# Fitting a nanobody to an SCP2 domain surface

How does a binder cover exposed methionine and phenylalanine side chains when arginine and lysine lie right beside them? Nonpolar groups generally benefit from being buried, while charged groups need either water or a partner. This site, on an SCP2 domain-containing protein from Actinomycetota, presents both kinds to a 114-residue nanobody.

Target sequence: MNDTRTIQFRVVMAKNDERVDGPDDADTVATIAKADAAMDPTVAFMRGKLKITGPTGPLFDALSSGRAAEVIARLLAG

Starting nanobody: QVQLVESGGGLVQAGGSLRLSCAASGSISSSDGTGWYRQAPGKQRELVAAINSDGQLYYADSVKGRFTLSRDNAKNTVYLQMNSLKPEDTAVYYCNVVSGGNYWGQGTQVTVSS

Co-folded model of the target and the binder:
């Protein structure tokens, strides 16, 4: 049974240029600037560079599975 | 260069409590990320609890409601209060501080007996 909580990732490439993955009504929204997006996402979180709203659990589920790193890398490349 | 020393581990019966301390040789500020990891024999090191520079807390599902992370910046010390301990909490516990660098302690053993 998956956690019913959802997460959206955003990479801010420039003013008015954000790349987004996940539902707009997600329980957790995690946002990182382009300049920080190549950093290990767990380290980015600890340094306050991966900004989140909502519960931290969905973020750390995505970090532990490797999905957060994959999504952020895809958005950065994208 | 920050050095971290964990203490407060030991042998405790199931249902008991321990408080782990992590003393830093340098200043810890409210903008530093801090956390605790643990590693049981034959298993990967796992994140147990963390607080980031924005003050956001994370606890692993297996410890929620039982463990509390706190810090005392005046003493450059991070704590992990562990209540209602279970045998599966048996592990070496490591303190982690993320500031300019990423620093780890040497670990303190926690053993929870039935």
């Amino acid at each position: 049974m998956n956690d019913t909580r959802t997460i959206q990732f955003r990479v801010v490439m420039a003013k008015n240029d954000e790349r987004v993955d996940g539902p707009d009504d997600a329980d957790t929204v995690a946002t990182i600037a382009k300049a920080d997006a190549a950093m290990d996402p767990t380290v980015a979180f600890m340094r306050g560079k991966l900004k989140i709203t909502g519960p931290t659990g969905p973020l750390f589920d995505a970090l532990s599975s490797g999905r957060a790193a994959e999504v952020i890398a895809r958005l950065l490349a994208g | 260069q920050v050095q971290l020393v964990e203490s407060g581990g030991g042998l405790v019966q199931a249902g008991g409590s321990l408080r782990l301390s992590c003393a830093a040789s340098g200043s810890i500020s409210s903008s530093d990320g801090t956390g605790w990891y643990r590693q049981a024999p034959g298993k990967q090191r796992e994140l147990v609890a963390a607080i980031n520079s924005d003050g956001q807390l994370y606890y692993a599902d297996s410890v929620k409601g039982r463990f509390t992370l706190s810090r005392d910046n005046a003493k450059n010390t991070v704590y992990l209060q562990m209540n209602s301990l279970k045998p599966e909490d048996t592990a070496v516990y490591y303190c982690n501080v993320v500031s300019g660098g990423n620093y780890w302690g040497q670990g303190t053993q926690v053993t929870v007996s039935s």

Every structure and every effect on binding here is a computational prediction, not a measurement. Numbering runs sequentially along each chain and follows no antibody scheme. Each round makes substitutions in the parent sequence, meaning the best design so far.

## Round 1: G35R/A50E/Q56L

Is this variant's predicted binding stronger or weaker? Far weaker. In the parent sequence, CDR2 residue A50 rests against the target's M46, which G35 in CDR1 just grazes. The binder's Q56 lies against target F45 and I52 and hydrogen-bonds to the I52 backbone. The variant cannot be placed reliably. Crowding two charges near a methionine may be costly, but so may losing the glutamine's hydrogen bond.

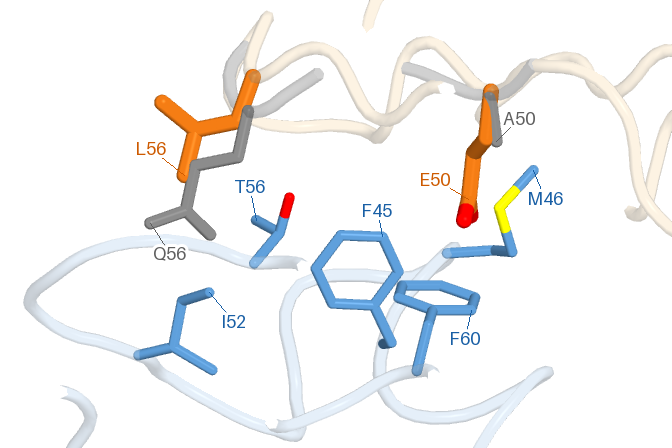
Q56L and A50E are laid onto the parent's pose near target F45, M46 and I52, with old side chains gray, new ones orange and target residues blue. The close-ups each come from a single predicted structure, whose polar contacts are dashed; some don't hold up in repeat predictions, and the text doesn't count them.

## Round 2: A50D

Does A50D improve or worsen modelled binding? It worsens it greatly, leaving no dependable binding geometry. This time the binder's contact between A50 and target M46 is tested alone. A carboxylate there would probably shed water without finding a compensating charge, a reading that also fits the glutamate of round 1.

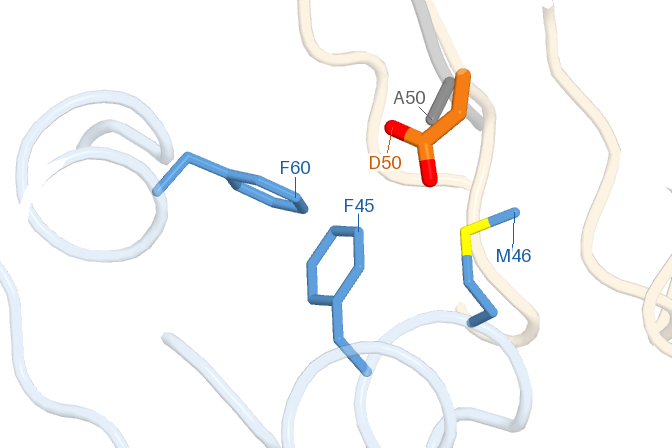
A50D is laid onto the parent's pose beside target F45, M46 and F60.

## Round 3: S53Y/D54F/V98I

Would you call this prediction better, worse or a tie? Worse. In CDR2, the parent's S53 hydrogen-bonds to the target backbone at M46, R47 and G48, and D54 forms a salt bridge with target K51. In CDR3, V98 leans on target M46 and R47. The aromatic rings replace two small polar groups, but the variant's placement is uncertain and no single substitution can take the blame.

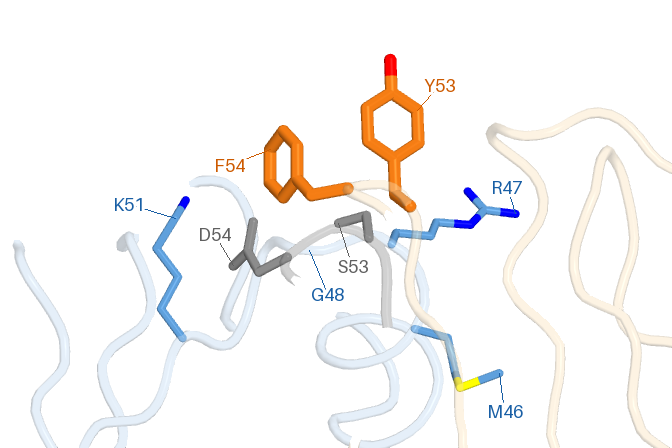
S53Y and D54F appear with target M46, R47, G48 and K51.

## Round 4: V98I

Does V98I alone weaken or strengthen the expected grip? It weakens it. Isoleucine adds just one carbon to the valine that meets target M46 and R47, yet no convincing complex emerges. Both side chains are nonpolar and branched, so the likely issue is limited room.

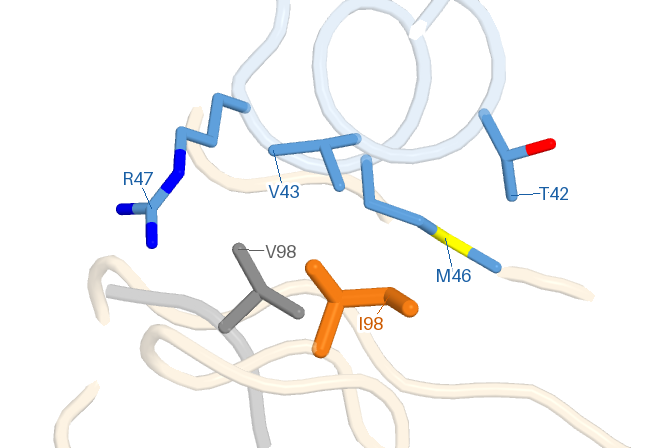
V98I is shown among target T42, V43, M46 and R47.

## Round 5: L57M

Which word suits the computed binding of L57M, stronger or weaker? Weaker. CDR2 residue L57 uses its backbone to hydrogen-bond with target T56, whereas methionine keeps no consistent contact. The nanobody shifts, gaining some packing, including its Y37 against target T42. Meanwhile its N52 and Q56 leave target F45, and Q56 loses its bond to target I52. A side chain can apparently matter even where only the backbone touches the target.

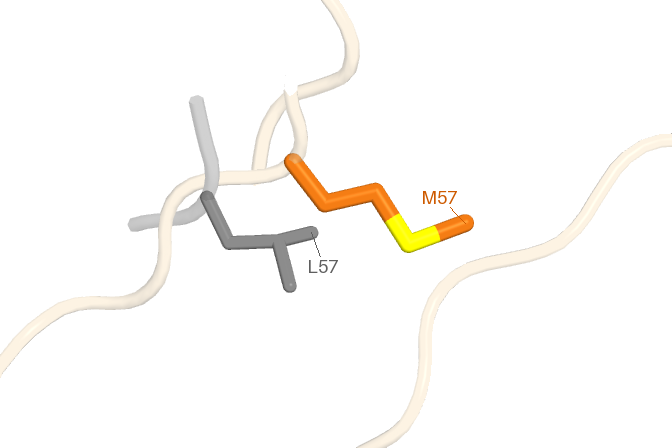
L57M is shown with no target residue near enough to draw.

## Round 6: L57I/Y58P/G101A

Do these substitutions improve or worsen predicted binding? They worsen it. Next to the L57 backbone bond, the parent's Y58 covers target T56 and F60, while G101 in CDR3 only brushes target R47. The variant finds no trustworthy position. Proline removes an aromatic ring and constrains the backbone, which makes it a plausible but unproven cause.

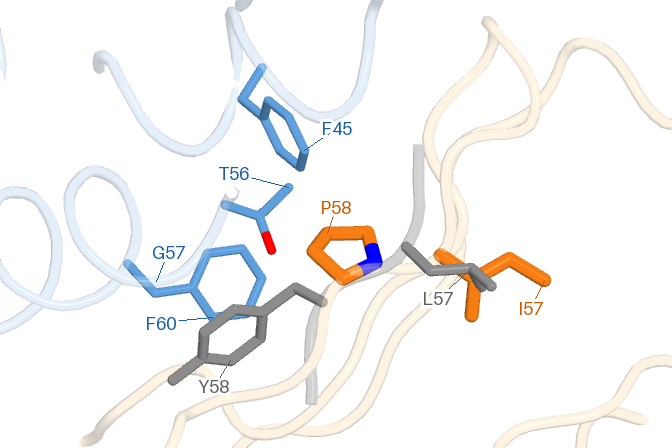
Y58P and L57I appear beside target F45, T56, G57 and F60.

## Round 7: Q56K/G100Y

Is the modelled result better, worse or a tie? About a tie, so the parent sequence stays. Lysine gives up the contacts that Q56 makes with target F45 and I52, while Y100 in CDR3 keeps the glycine's backbone bond to target R47. The binder moves, bringing its Y37, L47 and S53 against target T42, F45 and R47, respectively. That new packing may offset the losses.

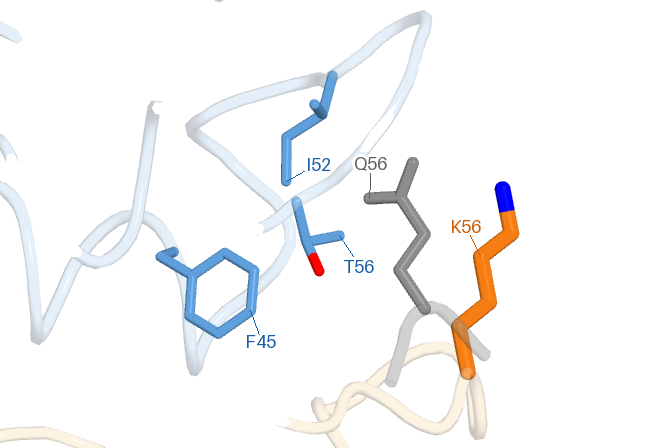
Q56K is shown near target F45, I52 and T56.

## Round 8: V98N/S99E

Would you expect this CDR3 pair to loosen or tighten the grip? It is predicted to loosen it sharply. The parent's V98 supplies nonpolar contact with target M46 and R47, and its S99 backbone bonds to that arginine. Glutamate might seem a natural partner for arginine, but the variant has no reliable fit. Putting a polar amide against the methionine may outweigh any attraction.

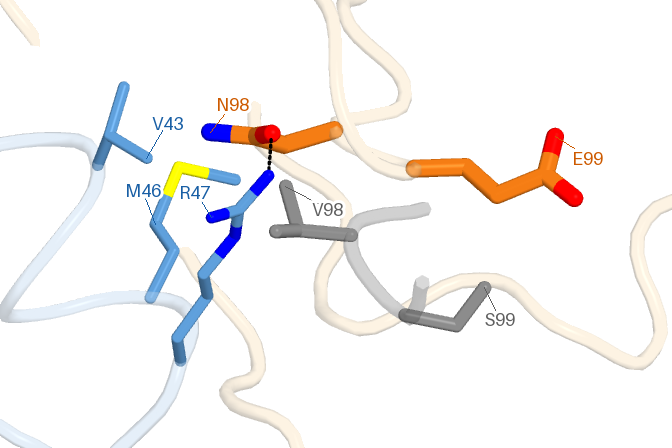
V98N and S99E appear with target V43, M46 and R47.

## Round 9: G33D/T34R

Does computed binding come out stronger or weaker with G33D/T34R? Much weaker. Both CDR1 positions lie at the fringe of target M46 in the parent sequence, and the variant's contacts cannot be assigned with confidence. Charged groups may again be unwelcome near the methionine, or the loop may change shape.

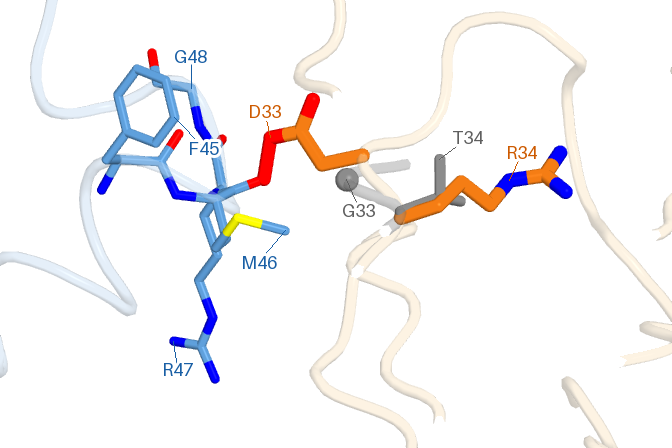
G33D and T34R are shown by target F45, M46, R47 and G48.

## Round 10: N52Y/N102M

Does N52Y/N102M help or harm predicted binding? It harms it severely, and no credible arrangement remains. The parent's N52, in CDR2, nestles against target F45 and M46 and hydrogen-bonds to the F45 backbone. N102 in CDR3 hardly reaches target V43. A bulky ring at the closer position is the likelier problem, although the pair does not isolate it.

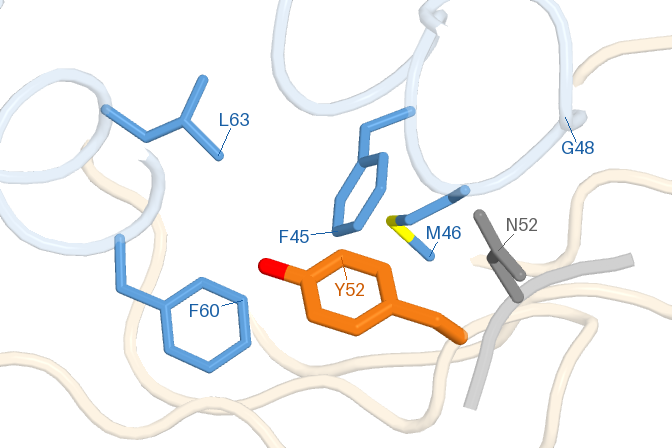
N52Y appears among target F45, M46, G48 and F60.

## Round 11: G33A/T34Y/D54L

Which fits this variant's prediction: better, worse or a tie? Far better, and all three substitutions enter the parent sequence. The binder's A33 now packs against target M46, which glycine only skims, while Y34 stays peripheral. L54 gives up the salt bridge to target K51.

The nanobody also resettles. Its Y37, L47 and S53 gain packing on target T42, F45 and R47, while N52 lets go of target F45 and S53 loses its bond to the target's R47 backbone. Trading polar links for nonpolar coverage may explain the gain. Similar packing accompanies the tie in round 7, however, so the shift alone seems insufficient.

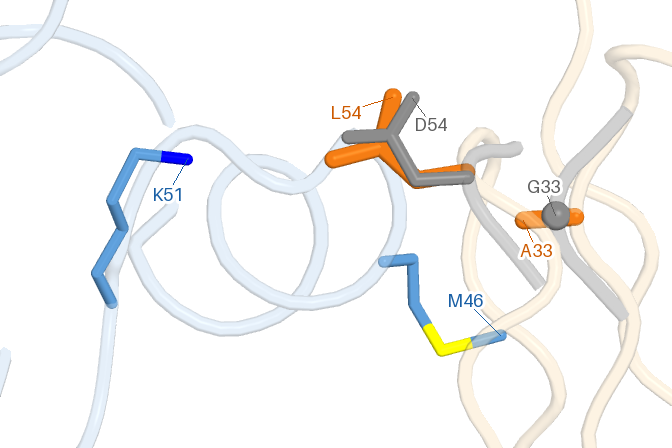
D54L and G33A are shown with target M46 and K51, the old binder laid onto the new pose.

## Round 12: Y58F

Does Y58F weaken or strengthen the modelled hold? It strengthens it, and F58 is carried forward. Both rings lie against target F45, I52 and T56, so the contacts do not explain the difference. Removing the hydroxyl may spare the cost of partly burying a polar group.

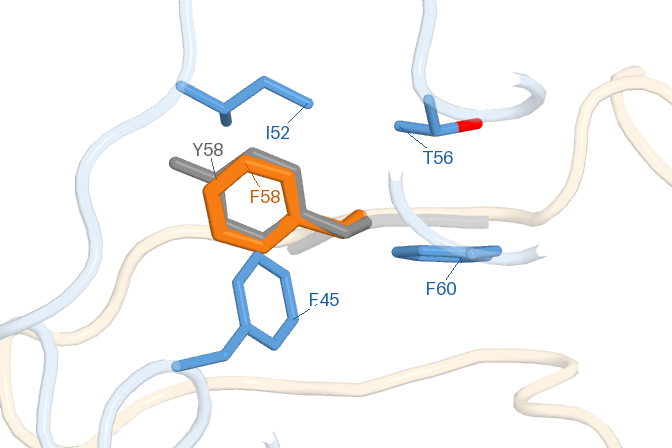
Y58F appears with target F45, I52, T56 and F60.

## Round 13: S99Y

Is the S99Y variant expected to bind more strongly or more weakly? More weakly, so serine stays. The backbone hydrogen bond from this CDR3 position to target R47 disappears, and tyrosine makes no lasting contact in return. The larger residue may nudge the loop out of alignment.

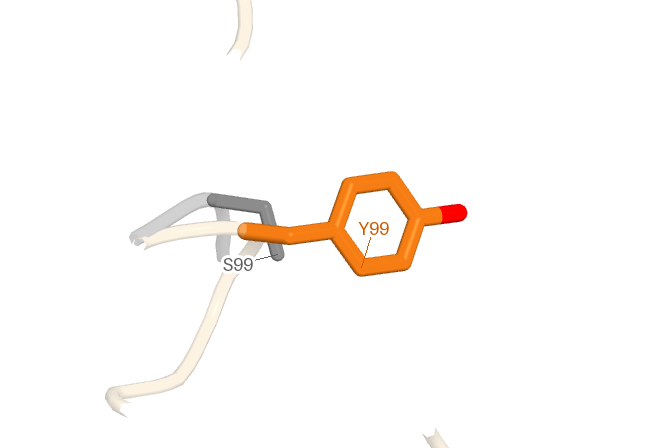
S99Y is shown without target residues, none being close enough to draw.

## Round 14: Y34T/S53E

Does Y34T/S53E improve or worsen computed binding? It improves it, and both substitutions join the parent sequence. The binder's E53 retains the backbone bond with target M46 and the packing against R47, and adds a salt bridge to that arginine. Position 34 returns to threonine, still only grazing target M46. The new charge pair is the natural explanation, though the reversion could contribute.

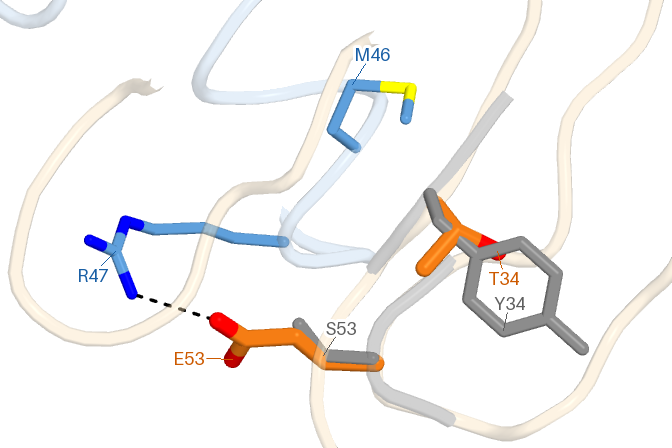
S53E and Y34T appear beside target M46 and R47.

## Round 15: A33M/G35P/F58K

Would you mark this trio better, worse or tied? It is predicted to be far worse, with no well-defined complex. In the parent sequence, A33 contacts target M46, G35 lies at its edge, and F58 covers target F45, I52 and T56. Each change carries a risk: methionine may crowd the site, proline may distort the backbone, and lysine brings charge to a largely nonpolar patch.

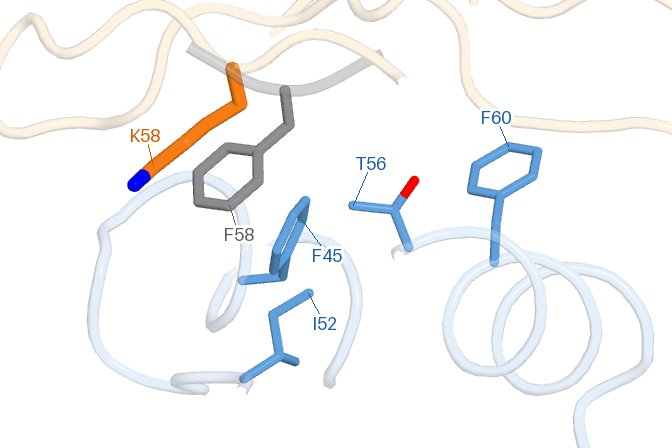
F58K is shown with target F45, I52, T56 and F60.

## Round 16: A33W/N52A

Does A33W/N52A slacken or firm up the predicted grip? It slackens it drastically. The parent's A33 and N52 both touch target M46, with N52 also meeting target G48. Enlarging one while shrinking the other might look like a fair exchange, but it yields no secure placement. Tryptophan may be too large, and alanine may leave a gap.

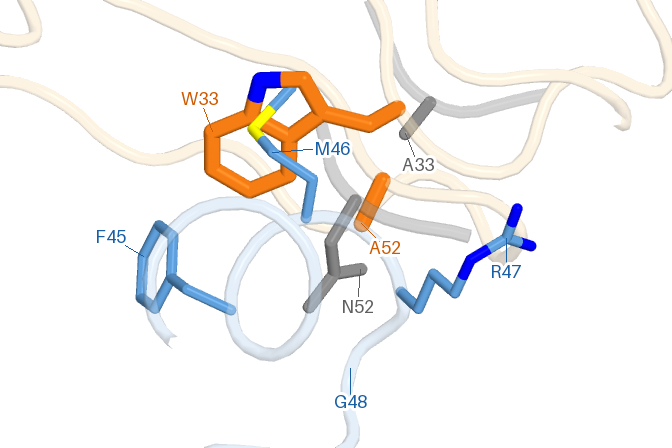
A33W and N52A are laid onto the parent's pose near target F45, M46, R47 and G48.

## Round 17: N52H/L54K/N96T

Is modelled binding stronger or weaker with these substitutions? Far weaker, so none is kept. The binder's H52 still meets target M46 but loses G48, and K54 drops the leucine's contact with that same glycine. Position 96 in CDR3 remains marginal. Farther away, the binder's D61 loses hydrogen bonds to target T56 and G57. Repulsion between the new lysine and target K51 could be part of the cause.

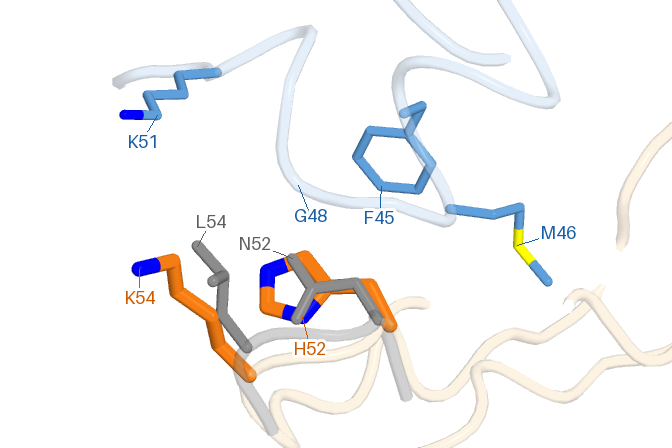
N52H and L54K appear with target F45, M46, G48 and K51.

## The design with G33A/S53E/D54L/Y58F

The best design overall comes from round 14. It has a confidently modelled interface and is predicted to bind far better than the starting nanobody.

Final sequence: QVQLVESGGGLVQAGGSLRLSCAASGSISSSDATGWYRQAPGKQRELVAAINELGQLFYADSVKGRFTLSRDNAKNTVYLQMNSLKPEDTAVYYCNVVSGGNYWGQGTQVTVSS

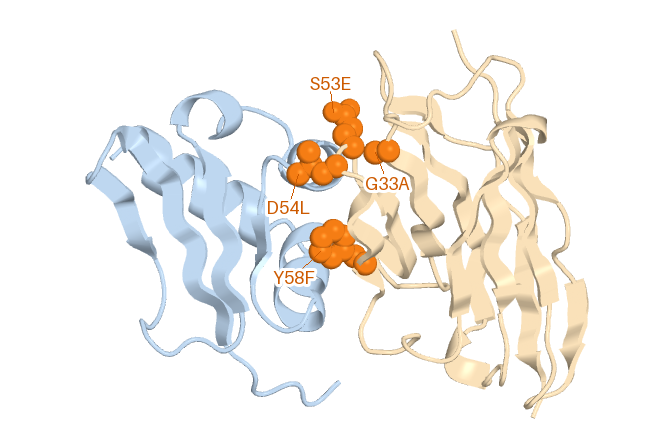
The whole final complex shows the target in pale blue and the binder in pale orange, with side chains that differ from the start as orange spheres.

## What this target wants from a binder

The predictions favor a close collar of compact side chains around the target's M46, supplied by the binder's A33, A50, N52 and V98. Beside it, they favor nonpolar coverage: the binder's F58 on target F45, I52 and T56, and its L54 on target G48. The framework extends that surface, with Y37 on target T42, L47 on target F45 and F60, and A60 also on target F60.

Charge appears most useful where it has a partner, as with binder E53 and target R47, or binder D61 and target R5. The original salt bridge to target K51 is dispensable in the modelled design.

Single substitutions argue against aspartate at binder position 50, isoleucine at 98, methionine at 57 and tyrosine at 99. With less certainty, the combined substitutions argue against bulky groups at 33 and 52, proline or lysine at 58, and unpaired charges near the target's M46.